Swaps in a minibinder against an archaeal DinB-like domain-containing protein

Target sequence: MSAKAKTLKEYAEYHFSSLEEALKGLDEDEANYKPTDESNSIEWIVNHLCRISNTALPRIIKGDPDYKPIGWPDDYKEKHYSLDRYMSDLEAGKKTVLDLMGKLTDAQLEEEISLWGGTKKRKVGLFAYLGELVHHKGQIAYIRGTVKRFKAKDPNFLNTC

Starting binder sequence: QDEDDEQLLSLMREYMDIMNSDDDGDFDDDGDDGDGSPFTQRAADLAEQLSDDEFEVILRFFL

Predicted complex (target, then binder):
Amino acid sequence: MSAKAKTLKEYAEYHFSSLEEALKGLDEDEANYKPTDESNSIEWIVNHLCRISNTALPRIIKGDPDYKPIGWPDDYKEKHYSLDRYMSDLEAGKKTVLDLMGKLTDAQLEEEISLWGGTKKRKVGLFAYLGELVHHKGQIAYIRGTVKRFKAKDPNFLNTC
Amino acid sequence: QDEDDEQLLSLMREYMDIMNSDDDGDFDDDGDDGDGSPFTQRAADLAEQLSDDEFEVILRFFL
């Protein structure tokens, strides 16, 4: 595996692991919490990251804009799945992405692909979507810290009954 | 030292600004539909500014 491709795969491995750590121990009530009515919940963020891991990233690595896993729903982003489903989908997407990245060469990173209505180098698309892992991990960690602090002040916080 | 160090520090700051951004693009859901989000576009723009060496340094530093 060439040096740039190896570094990019290590970057991906690290940030998937960092994201997984931020999600550890998440329960359904916390996942559905919204800081305001206009905010996205952790559930929305995880839905988004599952789509990135299972479609956007593999599409860029393969150079196949139509790729999706067998049985992947066309309406995934409009659905509200369980945490168990999301954790399973995220793990599957991570494994697919890392397996595919293990086969990339530095020449393929410099290759132009169809992306965002034009062309971009594969490395550009990979950097952008792997950046979503970094960005949203920060958002998840912040929301969870906020919930933890509200619960410290009010033990009934997020108690719907 | 000099100009190369200042360039690298500027790019690392831009990386941090992008990753910690709080604009509406942070909650946009168009990445898997083939349209780049505002976040994705900013990250792509940074990647295009980087030389091969700068790209690798950014990845290794934020590893």

Every structure and binding outcome here is a computed prediction, and none has been measured.

The first candidate combines p.Met19His, p.Asp26His, p.Phe27Tyr and p.Arg60Ile. In the starting binder, helix 1 residue Met19 packs on the target's Gly131 and Val134, loop residue Phe27 meets its Asn40, and Arg60 in helix 3 hydrogen-bonds to its Thr7. Asp26 has no steady partner. Status of this set: predicted affinity sharply diminished versus the start. No reliable pose emerges, so no single swap can be blamed.

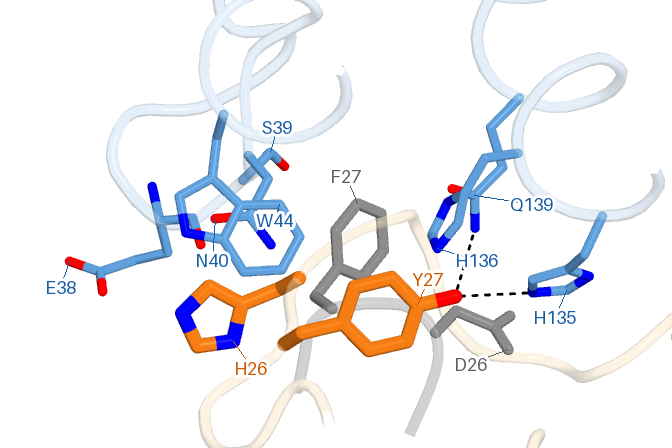
Swaps p.Phe27Tyr and p.Asp26His near the target's Asn40, Trp44 and His135, with old side chains gray, new ones orange and target residues blue. Throughout, dashed lines are the polar contacts of just the one model drawn; the text follows the consensus of the predictions, so the two can differ.

Next is p.Thr40Tyr in helix 2, where threonine rests on the target's Trp116 and Tyr129. Relative to the current lead, still the starting binder, it is predicted to bind worse. Tyrosine keeps both partners and adds a hydrogen bond to the target's Glu132, but binder Ile58 leaves the target's Phe127. The ring may be too bulky to fit without disturbing packing elsewhere.

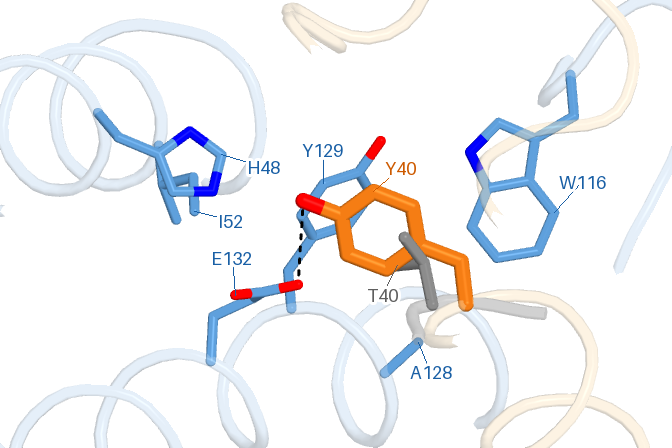
Swap p.Thr40Tyr among the target's Trp116, Tyr129 and Glu132.

Swap p.Ala47Ile replaces a helix 2 methyl group lying against the target's Val124 and Phe127. Here's my read: a large loss in predicted affinity. Isoleucine also reaches the target's Ala128, but the pose shifts. Binder Ser37 gains hydrogen bonds, while Tyr15, Ala43 and Leu46 lose their links to the target's Tyr11, Ala128 and Phe127, respectively. The helices likely sit too close here for a branched side chain.

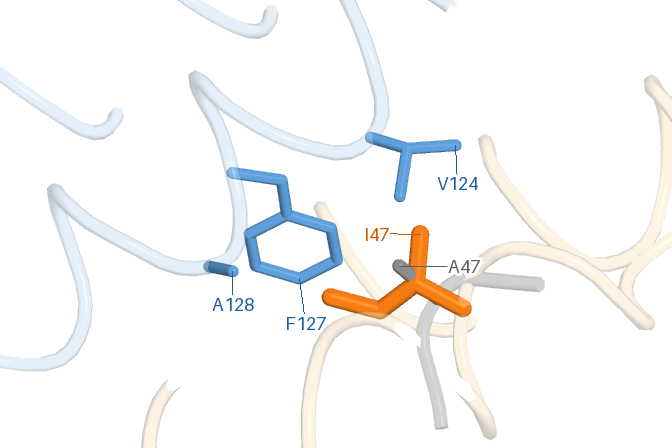
Swap p.Ala47Ile against the target's Val124, Phe127 and Ala128.

Swap p.Met19Val shortens the side chain covering the target's Gly131 and Val134, at a position that also makes a backbone hydrogen bond with its His135. With this swap, predicted affinity falls steeply. Valine keeps Val134 and the hydrogen bond but misses Gly131, and binder Phe27 and Leu46 lose packing. Glycine leaves a hollow on a helix surface, which methionine probably has the length to fill.

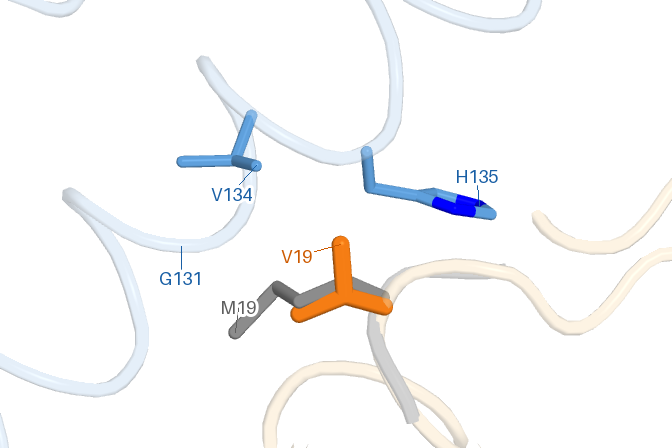
Swap p.Met19Val beside the target's Gly131, Val134 and His135.

Swaps p.Ser21Lys, p.Ala44Leu and p.Leu59Ile come together. Loop residue Ser21 grazes the target's His135, Ala44 in helix 2 sits on its Trp116, and Leu59 in helix 3 nestles among its Thr7, Leu8, Tyr11 and Phe127. This form of the binder is predicted to grip far less tightly. Its placement is uncertain. Crowding at 44 or altered branching at 59 could be responsible, but neither is isolated.

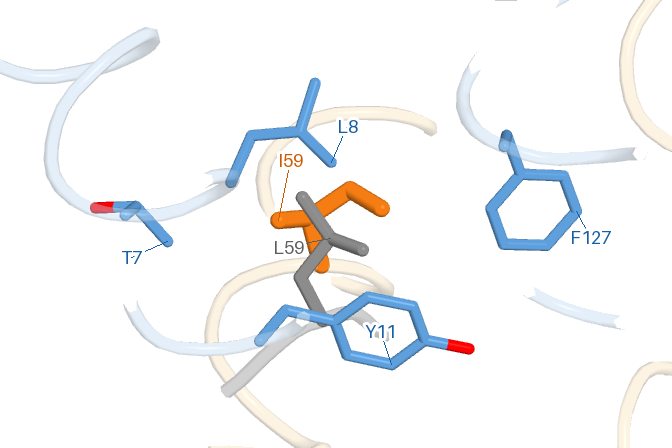
Swap p.Leu59Ile amid the target's Thr7, Leu8, Tyr11 and Phe127.

Swap p.Asp33Gln neutralizes a loop residue that only brushes the target's Lys77. Status: predicted affinity roughly retained from the current lead. Glutamine lies loosely near the target's Pro65 and Asp66, apparently trading one marginal contact for another. The lead is unchanged.

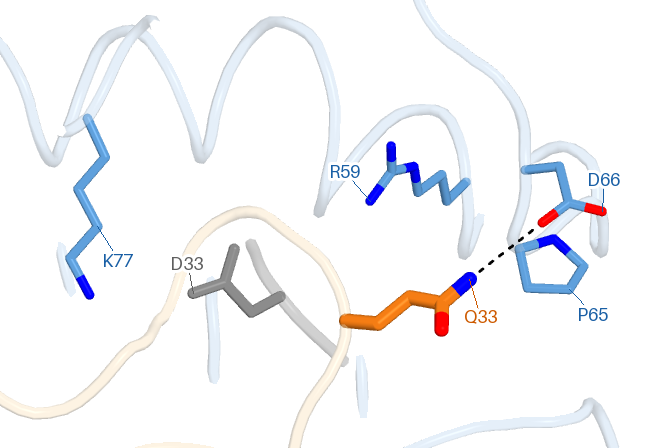
Swap p.Asp33Gln with the target's Pro65, Asp66 and Lys77.

Swap p.Asp35Glu lengthens a loop residue at the edge of the target's Trp116. Relative to the current lead, it is expected to bind about the same. Glutamate keeps the charge and the faint contact, so little seems to change. The swap is not kept.

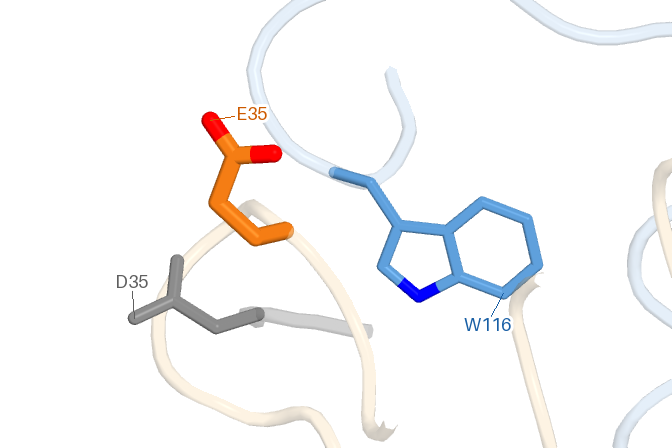
Swap p.Asp35Glu near the target's Trp116.

The next candidate carries p.Asp26Leu, p.Asp35Trp, p.Ala43Val and p.Ala47Tyr. The loop aspartates make little or no contact, while in helix 2 Ala43 packs on the target's Ala128 and Ala47 on its Val124 and Phe127. My read: a large loss in computed affinity. The model finds no convincing arrangement. Crowding at 47 would fit the isoleucine result, though the other swaps may contribute.

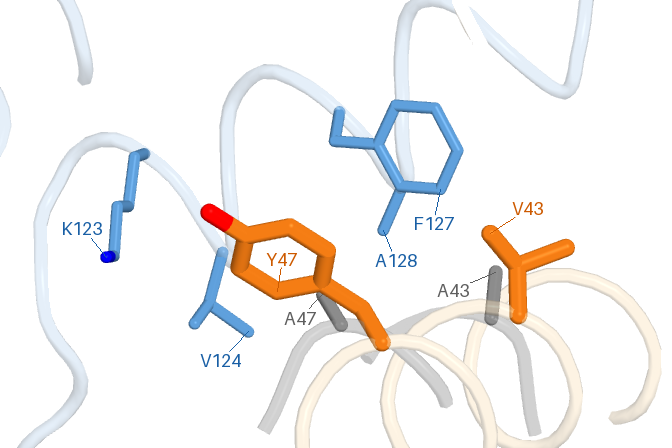
Swaps p.Ala47Tyr and p.Ala43Val facing the target's Val124, Phe127 and Ala128.

Then come p.Asp32Ser, p.Phe39Val and p.Ala47Leu. Loop residue Asp32 forms a salt bridge with the target's Arg51, Phe39 in helix 2 covers its Gly131, Glu132 and His135, and Ala47 meets its Val124 and Phe127. With these swaps, predicted affinity drops a long way, and no dependable pose remains. Removing a charge, removing a ring and enlarging a tightly placed residue are all plausible causes.

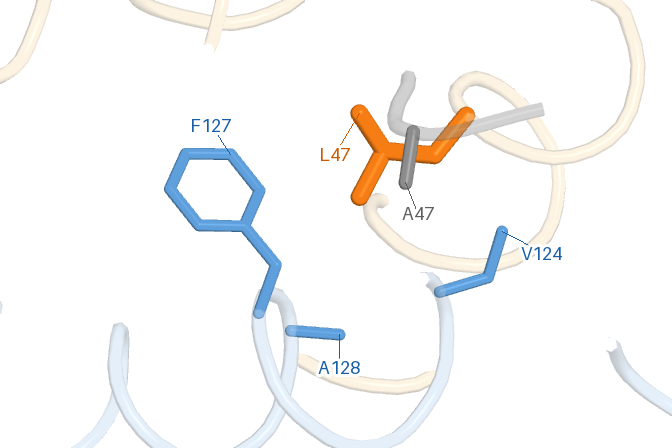
Swap p.Ala47Leu beside the target's Val124, Phe127 and Ala128.

Swap p.Phe27Asn removes the loop ring that packs on the target's Asn40, where the residue also makes a backbone hydrogen bond. The asparagine form is expected to grip about as tightly. It merely skims the target's Trp44, while binder Arg60 gains a salt bridge to the target's Glu10. The ring appears dispensable, but the lead stays as it is.

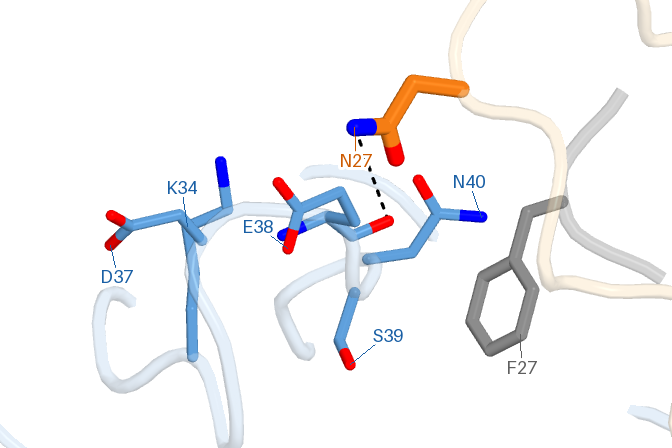
Swap p.Phe27Asn near the target's Glu38, Ser39 and Asn40, with the old binder laid onto the new pose.

Swap p.Leu63Met changes the binder's last residue, just past helix 3, which packs on the target's Glu10 and Tyr11. Status: predicted affinity improved over the current lead. Methionine keeps both and extends to the target's Tyr14. Its long, flexible, sulfur-containing side chain likely suits these aromatic rings. This candidate becomes the current lead.

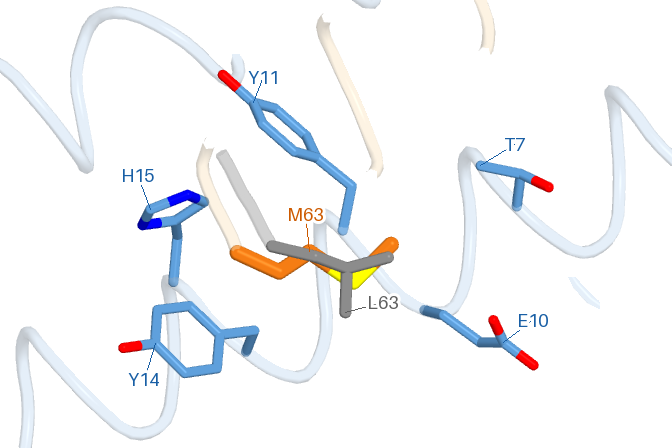
Swap p.Leu63Met along the target's Glu10, Tyr11 and Tyr14.

Onto it go p.Tyr15Met, p.Phe39Lys, p.Gln41Asp and p.Arg60His. Tyr15 in helix 1 hydrogen-bonds to the target's Tyr11 and packs on its Phe127, and Phe39 covers its Gly131, Glu132 and His135. Gln41 grazes the target's Lys120, while Arg60 engages its Thr7 and Glu10. Relative to the current lead, this set is predicted to bind far worse. There is no trustworthy pose to inspect, though losing both aromatic side chains is a reasonable suspect.

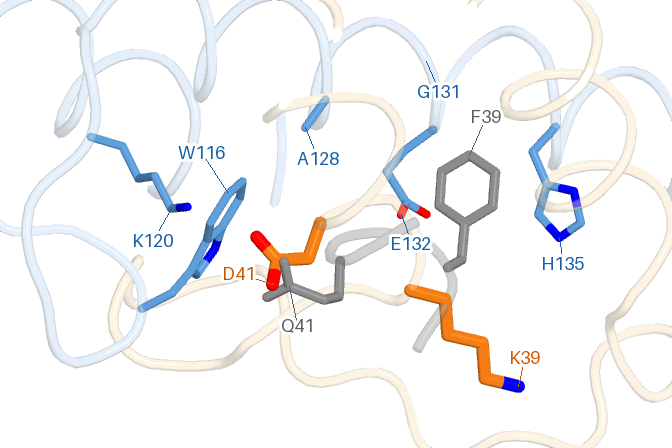
Swaps p.Phe39Lys and p.Gln41Asp near the target's Lys120, Gly131, Glu132 and His135.

Swap p.Met19Val is now made in the Met63 lead, where Met19 still spans the target's Gly131 and Val134. My read: a loss in modelled affinity. Again valine misses Gly131 and binder Leu46 comes off the target's Phe127. The penalty is smaller than before, but the repeat supports a need for reach here.

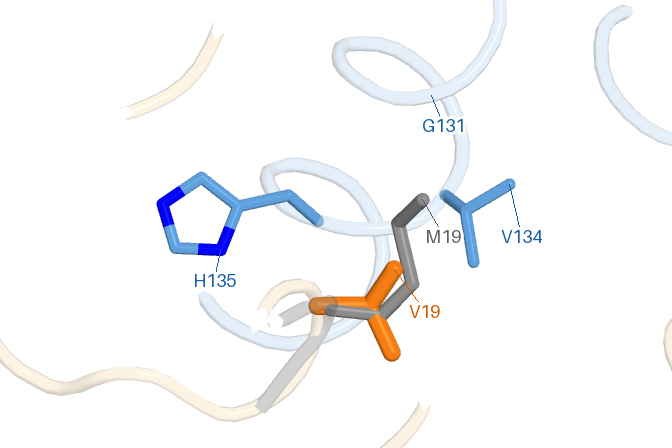
Swap p.Met19Val with the target's Gly131, Val134 and His135.

Next are p.Asp24Glu, p.Ala43Phe and p.Phe62Leu. Loop residue Asp24 lightly touches the target's His136 and Gln139, Ala43 rests on its Ala128, and Phe62 in helix 3 makes a backbone hydrogen bond with its His15. With these swaps, predicted affinity falls sharply. Yet Glu24 hydrogen-bonds to the target's Ser39, Phe43 spreads over its Phe127, Ala128 and Gly131, and Leu62 adds packing on its Tyr11. These contacts do not explain the loss, although strain from a ring at 43 is possible.

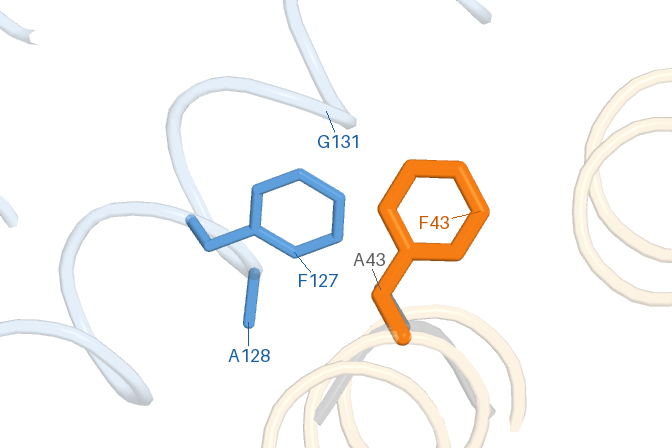
Swap p.Ala43Phe against the target's Phe127, Ala128 and Gly131.

Another candidate joins p.Gly36Pro, p.Thr40Gln and p.Glu56Val. Loop residue Gly36 hardly meets the target's Trp116. Thr40 packs on that ring and on Tyr129, and in this lead hydrogen-bonds to the target's Glu132. Glu56 in helix 3 hydrogen-bonds to the target's Thr7. This form is predicted to grip more tightly. Pro36 packs on Trp116, Gln40 preserves threonine's contacts, and Val56 packs on the target's Lys4 and Thr7. Binder Ile58 loses its packing and Arg60 its hydrogen bond to Thr7. Proline may stiffen the loop, and slender glutamine may fit where tyrosine did not, but the credit cannot be divided. All three enter the current lead.

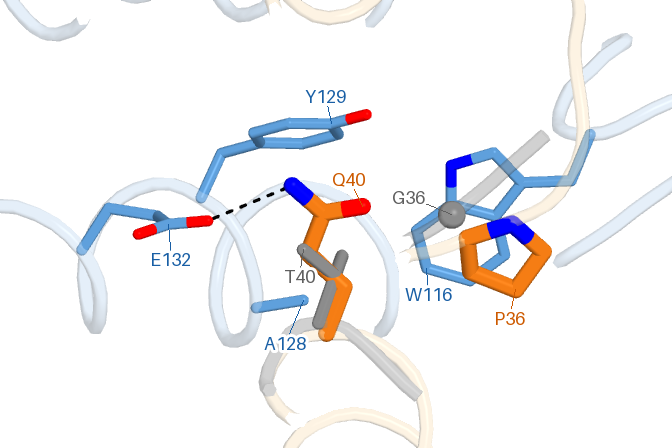
Swaps p.Thr40Gln and p.Gly36Pro around the target's Trp116, Tyr129 and Glu132.

The following set is p.Asp28His, p.Phe39His, p.Val56Asp and p.Phe62Glu. Loop residue Asp28 pairs with the target's Arg51, Phe39 covers its Gly131, Glu132 and His135, Val56 packs on its Lys4 and Thr7, and Phe62 has the backbone bond with its His15. Status: predicted affinity greatly diminished versus the current lead. The salt bridge and backbone bond disappear. His39 hydrogen-bonds to Glu132 but uncovers Gly131, and Asp56 trades packing for a hydrogen bond to Thr7. The new polar contacts probably cannot repay what is lost.

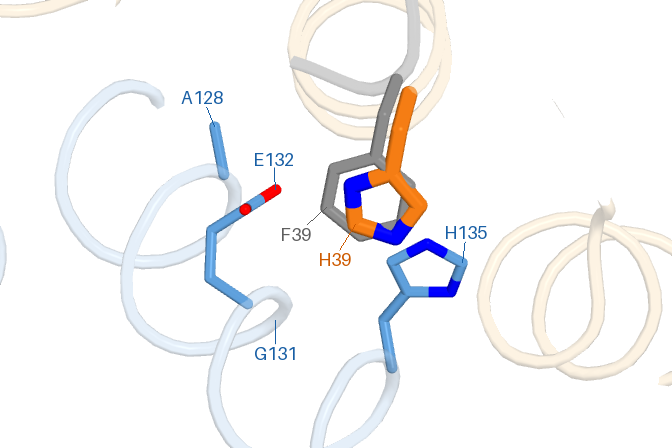
Swap p.Phe39His beside the target's Gly131, Glu132 and His135.

Swaps p.Asp32Gly, p.Asp33Gln, p.Leu50Met and p.Ser51Asn all lie in loops. In this lead, Asp32 forms a salt bridge with the target's Arg59 and Asp33 brushes its Trp116 and Gly117, while Leu50 and Ser51 have no stable partners. Relative to the current lead, the candidate is predicted to bind better. Gly32 bonds backbone to backbone with Trp116, Gln33 hydrogen-bonds to the backbone of the target's Pro65, and Met50 reaches its Phe127. Asn51 stays free. Binder Asp30 and Gly31 also gain contacts, suggesting that glycine lets the loop settle closer. Gln33 alone made little predicted difference earlier, so the gain may come from the others or from the combination. All four join the current lead.

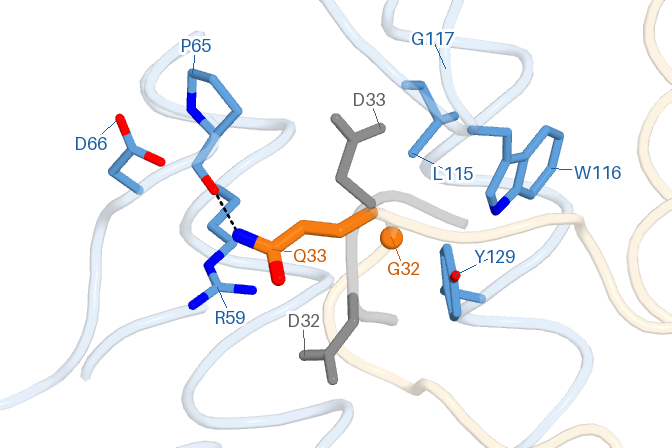
Swaps p.Asp33Gln and p.Asp32Gly near the target's Arg59, Pro65 and Trp116.

Swaps p.Tyr15Met, p.Asp26Thr and p.Leu59Val follow. Tyr15 hydrogen-bonds to the target's Tyr11 and packs on both it and Phe127. Asp26 skims the target's Asn40, and Leu59 sits among its Thr7, Leu8, Tyr11 and Phe127. My read: a loss in predicted affinity. Met15 keeps only Phe127, and Thr26 has no lasting contact. Val59 retains leucine's partners, but binder Ala43 and Val56 lose some packing. Losing Tyr11 and shrinking position 59 may both loosen this patch, and the set is dropped.

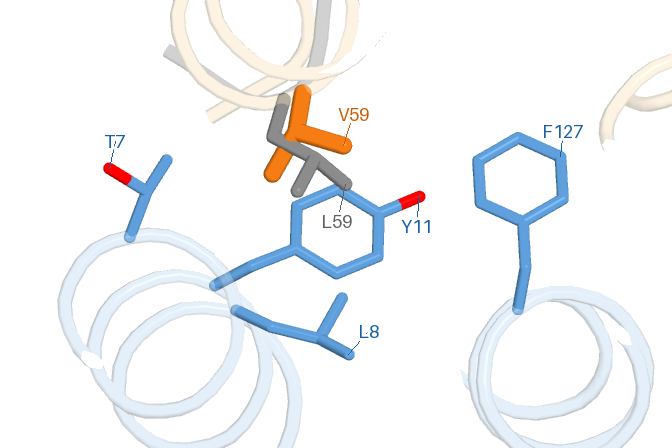
Swap p.Leu59Val among the target's Thr7, Leu8, Tyr11 and Phe127.

The best design overall carries p.Asp32Gly, p.Asp33Gln, p.Gly36Pro, p.Thr40Gln, p.Leu50Met, p.Ser51Asn, p.Glu56Val and p.Leu63Met. It is predicted to bind far better than the start, with a confidently modelled interface.

Final binder sequence: QDEDDEQLLSLMREYMDIMNSDDDGDFDDDGGQGDPSPFQQRAADLAEQMNDDEFVVILRFFM

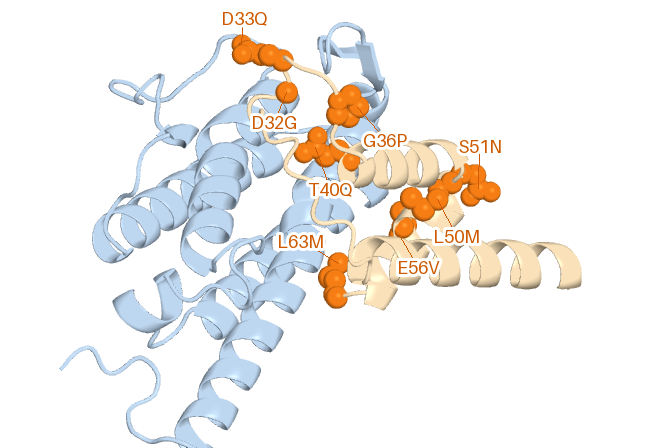
The final complex, with the target pale blue, the binder pale orange and side chains that differ from the start as orange spheres.

The predictions favor a snug, largely nonpolar cover over the target's Phe127 and Tyr11, supplied by binder Tyr15, Leu46, Met50, Phe55 and Leu59 and extended to the target's Tyr14 by Met63. They favor a long side chain at binder position 19 and, less certainly, phenylalanine at 39, both over the target's Gly131. Position 47 does best as alanine, and 43 and 44 probably should stay small too, though they change only alongside other swaps.

Around that core, the favored design sets Pro36 and Gln40 against the target's Trp116 and lets a flexible Gly32 bond to its backbone. Binder Asp28 and Asp30 pair with the target's Arg51, Glu48 with its Lys120, Asp52 with its Lys4 and Arg60 with its Glu10, although none of these pairs is tested alone. Binder positions 27, 33 and 35 tolerate the single swaps tried. The predictions argue against bulk on the close-packed face of helix 2, against shortening Met19, and against giving up nonpolar packing for extra hydrogen bonds.